Client: A phenylalanine on a helix, with leucine, tyrosine and methionine around it, marks the site on this target, a CZB domain-containing protein from Rhodocyclales. What does a minibinder need there?

Target sequence: MEQVIAASALSSFVEVAKVDHLVFKFRIYMALFGLEPLPADGVVSHTGCRLGKWYYDGEGRNLFSQLPGYREMEAPHIVVHSSGKEALQAKAANDIAAMLKHVQAMEQGSVGVIDNLERMANAVAVDVNRV

Starting binder sequence: NNEGETEEKKNRRLQALLQEWGLKAMAFFGPVAAEPGPDEEGAFDEFEDALDKEIAENFKMDEDVSYKKQAVLNFALTYYDILKAQ

The two are predicted to dock like this:
């Protein structure tokens, strides 16, 4: 794949992944606030979401795994999915303190995912623009 | 007996706050996101000021109330960012 085409494809996927990530958090919050039900066993795993499939079995792994941010993204991505699920489990158990702790972990993982997606997009843009 | 306000009663009051202000966040930020060139900082300040007033009228500020306020603000930002990404 030509470098310009690859850079454009990564940049487009990064934008899709950011939106998917926001929608994930939104659904967690909707359930926690009692506005839209989401049982904990309905929370997609980090391997089953679009970012996870791209990361483990798709173009992320095959074309972009050497970029800065790729390896570093895995841990916070796992945390986002696990802590979101754990927040719902804590709410169901009426453990509000644990629920809020898991929400904080989810938000911290969220920062890590976004930062590393941007590192990858920036790294490929630099490569294309090298003179 | 003052044991009528148990942890369960506190949890119900806290859930009511989250639910009410989750709905208010969506009602407030839907129109803001639809504006061409909205004053985002001003809108978030206005929403936070309204939430602060509700909290001051109904709760004693402490670390726990402050954390729940932050959860509402994080929800509002998340919702707004989804709408702007569309």
């Amino acid at each position: 794949m030509e470098q310009v085409i690859a850079a454009s494809a990564l940049s487009s996927f990064v934008e899709v992944a950011k939106v998917d990530h926001l929608v994930f958090k939104f659904r967690i919050y909707m359930a926690l606030f009692g506005l839209e039900p989401l049982p904990a066993d309905g929370v997609v795993s980090h391997t089953g979401c679009r970012l996870g499939k791209w990361y483990y079995d798709g173009e992320g792994r095959n074309l972009f795994s050497q970029l800065p941010g790729y390896r570093e993204m895995e841990a916070p991505h796992i945390v986002v999915h696990s802590s979101g699920k754990e927040a719902l489990q804590a709410k169901a158990a009426n453990d509000i303190a644990a629920m809020l702790k898991h929400v904080q972990a989810m938000e911290q993982g969220s920062v890590g995912v976004i930062d590393n997606l941007e590192r990858m997009a920036n790294a490929v843009a630099v490569d294309v623009n090298r003179v | 007996n003052n044991e009528g306000e148990t942890e369960e009663k506190k949890n119900r009051r806290l859930q009511a706050l989250l639910q009410e202000w989750g709905l208010k966040a969506m009602a407030f930020f839907g129109p803001v996101a639809a504006e061409p060139g909205p004053d985002e900082e001003g809108a978030f300040d206005e929403f936070e000021d309204a939430l602060d007033k509700e909290i001051a009228e109904n709760f004693k500020m402490d670390e726990d109330v402050s954390y729940k306020k932050q959860a509402v603000l994080n929800f509002a930002l998340t919702y707004y960012d989804i709408l702007k990404a569309q």

Consultant: That phenylalanine is the target's F26, part of a largely nonpolar patch with L22, V23, Y29, M30 and F33. The binder covers it with F75, T78, Y79 and I82 from helix 3, and L18 and M26 from helix 1. Earlier in helix 3, Y67 and K68 reach the target's L100. All structures and binding effects here are computed, not measured, and may be mistaken.

Client: What does D81L do in the binder?

Consultant: It is predicted to improve binding greatly, and this variant becomes the incumbent, the design that further substitutions build on. Position 81, on helix 3, lies against target L22 both as aspartate and as leucine. The likely gain is a better chemical match: a carboxylate is costly to shield from water, whereas two leucines bury each other's nonpolar surface.

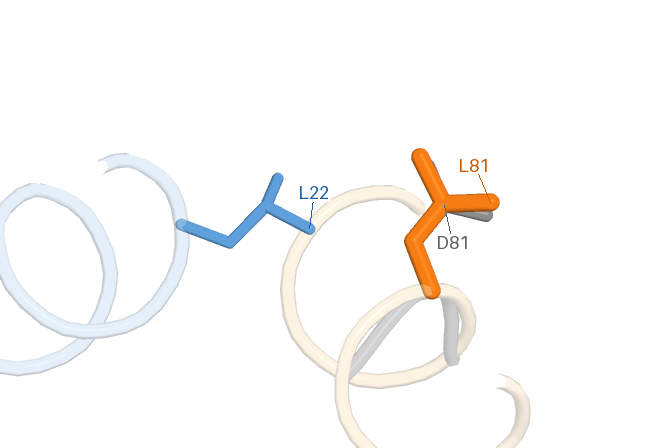
D81L beside target L22, with the old side chain in gray, the new one in orange and the target in blue. These views use one predicted model apiece and draw its polar contacts as dashes; some don't hold up in repeat predictions, and the text doesn't count them.

Client: And E3D?

Consultant: Computed binding is about level, so the incumbent stays. This loop position has no lasting contact with the target as either acid, so shortening the side chain presumably changes little at the interface.

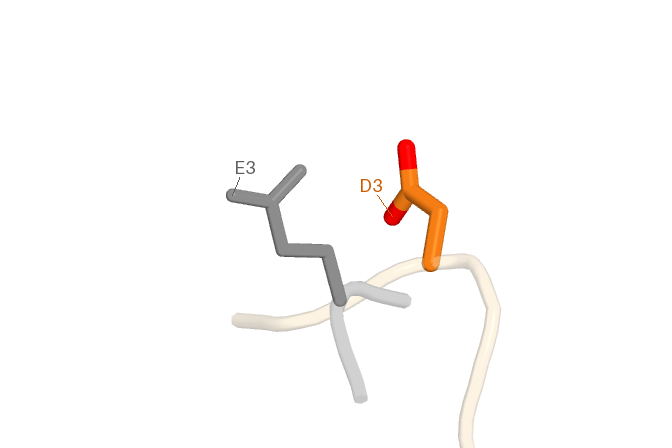
E3D, with the old binder laid onto the new pose and no target residue near enough to draw.

Client: How does Q19L fare?

Consultant: It ranks far lower and is dropped. In the incumbent, Q19 on helix 1 hydrogen bonds to the backbone of target G34 and rests on target L35. Leucine only grazes target L22 and F26, in a shifted pose where binder M26 loses target F26 and M30, and binder K68 loses target L100. Leucine seems unable to hold the binder against this loop, whose backbone may prefer a polar neighbour.

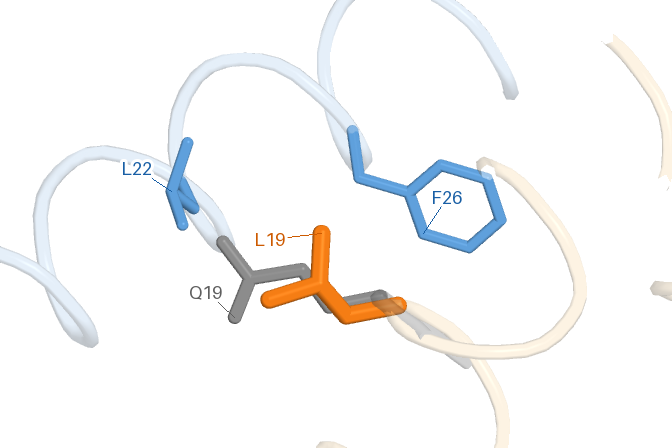
Q19L with target L22 and F26, the old binder superimposed on the new pose.

Client: What about Y67L+F75Y?

Consultant: The pair is predicted to impair binding and is not kept. Both sit on helix 3. Leucine at 67 retains target L100 but gives up Q104. Tyrosine at 75 still meets target F26, Y29, M30 and F33, yet binder M26 comes away from F26 and M30. An added hydroxyl may fit poorly in so nonpolar a spot, though this variant cannot separate the two substitutions.

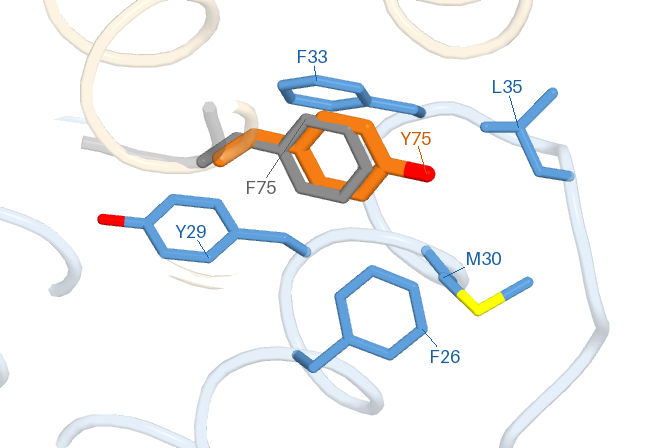
F75Y among target F26, Y29, M30, F33 and L35.

Client: And L23I+F75Y?

Consultant: Computed binding goes down sharply, and the incumbent stands. Beforehand, L23 on helix 1 touches target L35, and F75 sits among the target's aromatic rings. Afterwards the binder has no reliable placement, so its contacts cannot be read. F75Y is common to both of these lower-ranked pairs, which makes it suspect, but the branched isoleucine could also contribute.

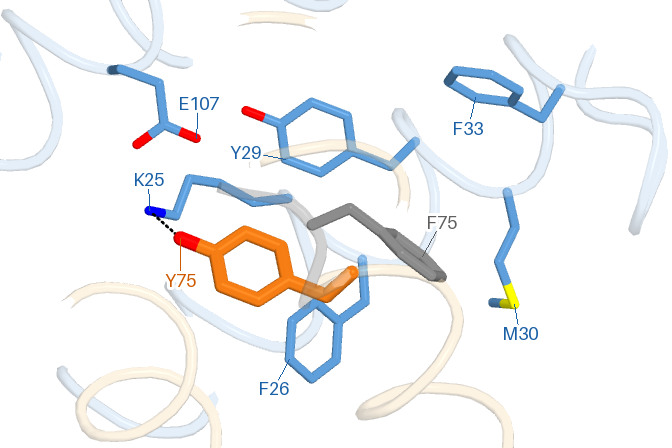
F75Y with target K25, F26, Y29, M30, F33 and E107.

Client: What happens with T78V?

Consultant: It is predicted to diminish binding greatly, so threonine stays. T78, on helix 3, lies against target L22, K25 and F26. With valine the pose moves and the residue meets target F33 instead, while binder N11 loses target I96, and binder Y67 and K68 lose target L100. Valine is nearly the same shape, with a methyl for the hydroxyl, and the contacts do not explain why that matters so much.

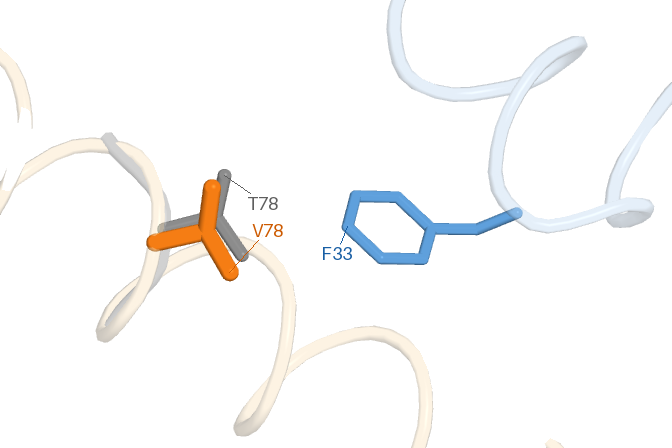
T78V with target F33, the old binder overlaid on the new pose.

Client: Where does K9E+Y67L rank?

Consultant: Higher, and it becomes the incumbent, keeping D81L. Position 9 on helix 1 makes no steady target contact as lysine or glutamate. At 67, tyrosine touches target L100 and Q104, and leucine only L100. Leucine may suit that aliphatic partner, or the charge reversal may act on the binder's own helix, but neither can take the credit alone. The result does add to the suspicion of F75Y in the earlier pair.

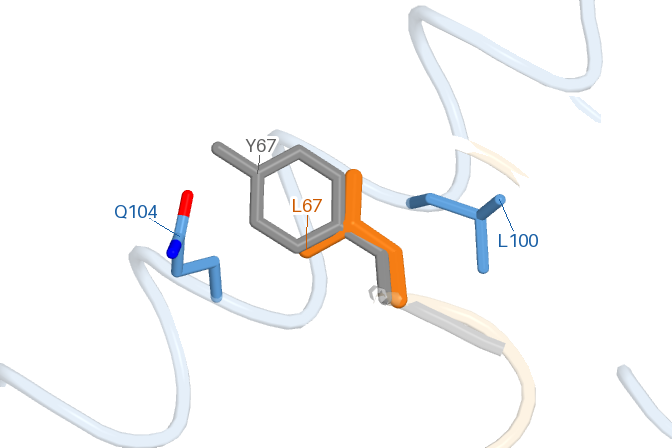
Y67L beside target L100 and Q104.

Client: What does A71Y do?

Consultant: Computed binding goes down a long way, and alanine is retained. A71, on helix 3, sits against target F33. Tyrosine reaches instead to target Y29, L100 and V103, and hydrogen bonds to the L100 backbone. Those extra contacts look attractive, but a large ring probably crowds a place where alanine lets the helices approach closely.

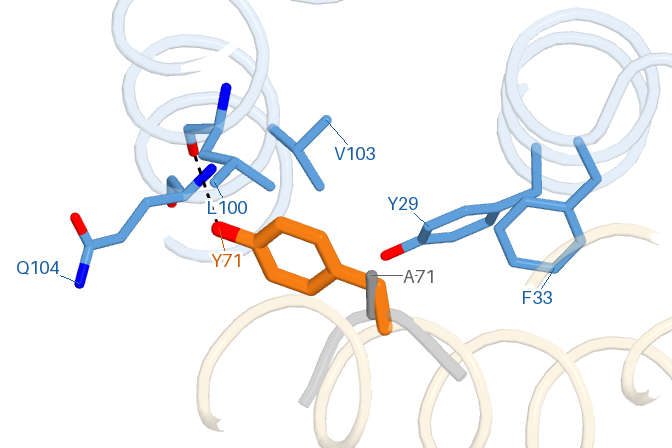
A71Y among target Y29, F33, L100, V103 and Q104.

Client: And L18R?

Consultant: That variant ranks far lower and is set aside. L18 on helix 1 covers target F33. With arginine the binder adopts another pose, where the new side chain touches target M30 and forms a salt bridge with target E36. The ion pair apparently cannot make up for losing leucine's nonpolar fit against the ring.

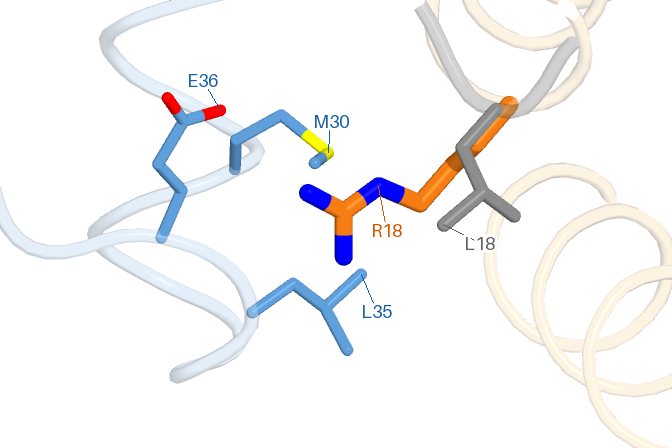
L18R with target M30, L35 and E36, the old binder laid onto the new pose.

Client: How about Q19K?

Consultant: Predicted binding hardly moves, so glutamine remains. Its hydrogen bond to the target's G34 backbone gives way to lysine resting on target L35. That particular bond therefore looks dispensable. Taken with Q19L, this suggests that a long side chain with a polar tip suits the loop's edge.

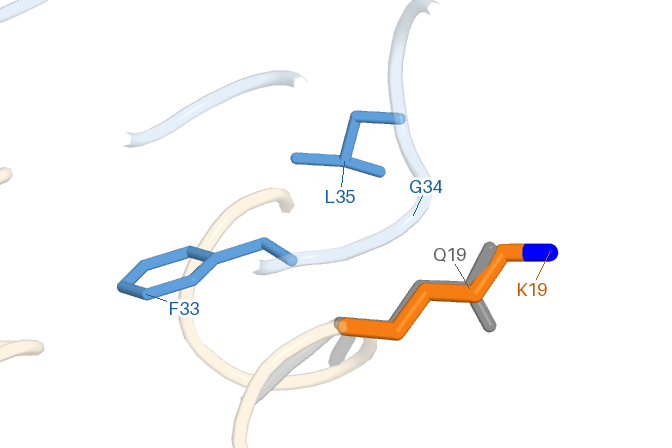
Q19K beside target F33, G34 and L35.

Client: What comes of A85K?

Consultant: It is predicted to impair binding and is not carried forward. Alanine, at the end of helix 3, just brushes target V19. Lysine lies along target V19 and L22 and makes a salt bridge with target E15, while binder L67 gains target Q104. These gains do not account for the drop, although bringing a charge beside nonpolar residues may cost more than the bridge returns.

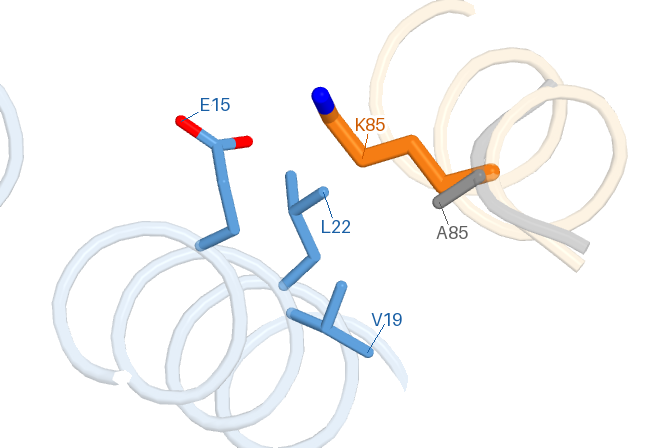
A85K with target E15, V19 and L22.

Client: And Q15R+F75L?

Consultant: Together they are predicted to diminish binding severely, and neither is kept. Q15 on helix 1 only skims target L32, K91, I96 and M99, whereas arginine hydrogen bonds to target N94. Leucine at 75 holds target Y29 and F33 but loses F26 and M30. Elsewhere, binder V72 meets target F33 and binder N74 hydrogen bonds to target Y29. An underfilled patch at 75 is a plausible cause, but the arginine may share the blame.

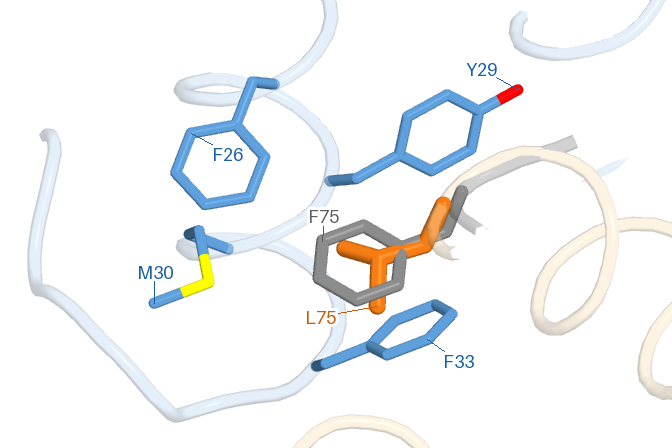
F75L among target F26, Y29, M30 and F33.

Client: What is the effect of K68A?

Consultant: It is predicted to boost binding, making this variant the incumbent. Lysine and alanine at this helix 3 position both touch target L100. Binder Q15 now hydrogen bonds to target K91 and rests on target I96, and binder D64 meets target A97, though binder N74 leaves target Y29. Trimming a long, charged side chain may let this end of the binder settle closer.

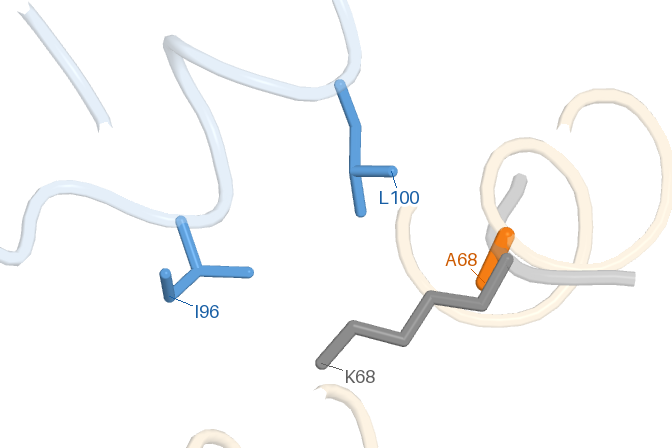
K68A beside target I96 and L100.

Client: How does L23E+G30S compare?

Consultant: It ranks about the same, and the incumbent is unchanged. Both positions are on helix 1. Glutamate at 23 touches target L35 as leucine does, perhaps through its methylene groups with the charge left in water. Neither glycine nor serine at 30 has a persistent target partner.

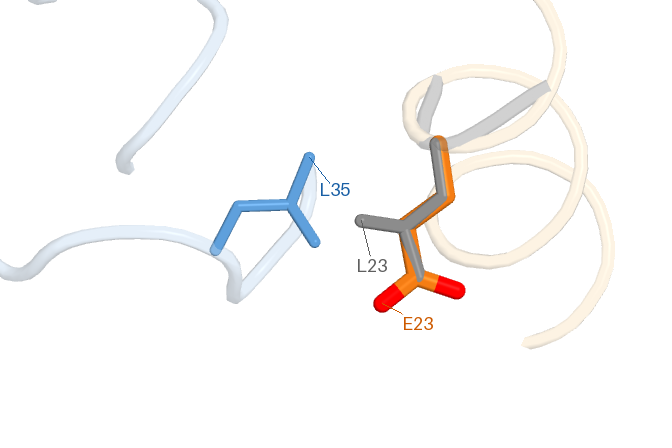
L23E beside target L35.

Client: And L23F+L67N?

Consultant: Computed binding holds roughly steady, so the pair is not adopted. Phenylalanine at 23 keeps the contact with target L35, although binder Q19 loses it. L67 by now touches target L100, K101 and Q104, while asparagine keeps L100 and hydrogen bonds to Q104. The bond may offset the reduced packing, or the two substitutions may cancel each other.

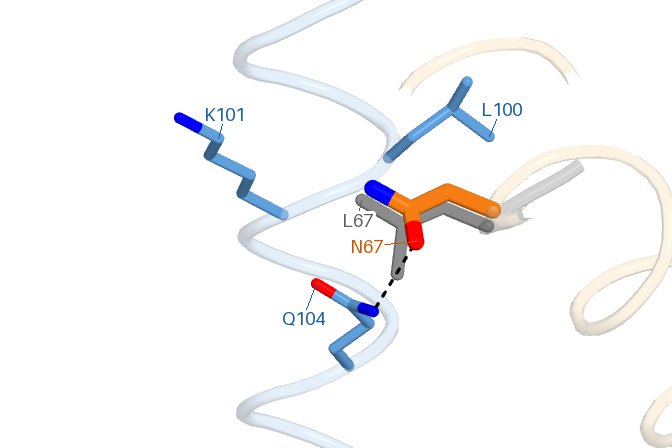
L67N with target L100, K101 and Q104.

Client: What about L67F?

Consultant: It is predicted to leave binding much as it is, and leucine stays. Phenylalanine touches the same target residues, L100, K101 and Q104. This surface seems open enough to accept a ring without rewarding the extra bulk.

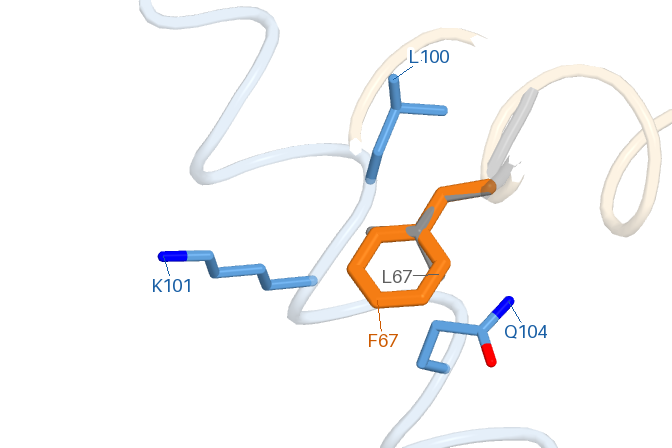
L67F with target L100, K101 and Q104.

Client: Which design ranks highest overall?

Consultant: The one carrying K9E+Y67L+K68A+D81L. It ranks far higher than the start, and its interface is predicted with confidence.

Its sequence is: NNEGETEEEKNRRLQALLQEWGLKAMAFFGPVAAEPGPDEEGAFDEFEDALDKEIAENFKMDEDVSLAKQAVLNFALTYYLILKAQ

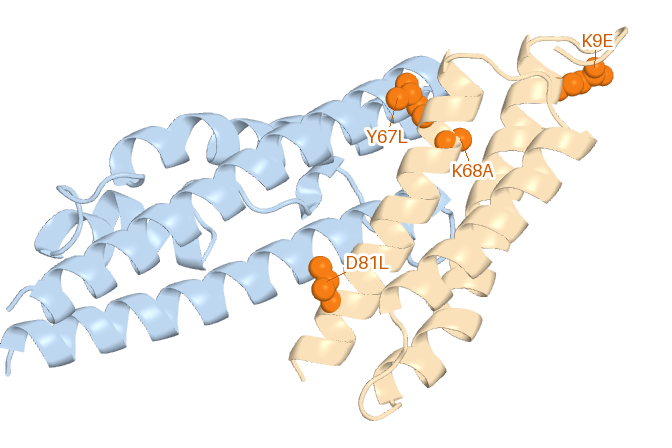
The whole final complex, with the target in pale blue, the binder in pale orange and the side chains that differ from the start as orange spheres.

Client: So what does this target want from a binder?

Consultant: The predictions favor a closely fitted, mostly nonpolar cover for the target's L22, F26, Y29, M30 and F33. On the binder, that means leucine rather than aspartate at 81, leucine at 18, a small alanine at 71 and threonine at 78. Phenylalanine looks preferable at 75, although it is only ever replaced alongside another substitution. Binder M26, Y79 and I82 complete the cover of target F26 but are untested.

Opposite target L100, they favor alanine over lysine at binder position 68, while 67 accepts leucine, phenylalanine and apparently asparagine. At the target's G34 and L35 loop, binder position 19 suits glutamine or lysine, and 23 appears to tolerate glutamate or phenylalanine, with isoleucine in doubt.

They disfavor tyrosine at binder position 71, arginine at 18 and lysine at 85, despite the hydrogen bond or salt bridge each brings. Nor do they reward nonpolar side chains everywhere: leucine at 19 and valine at 78 both displace the modelled binder and are best avoided.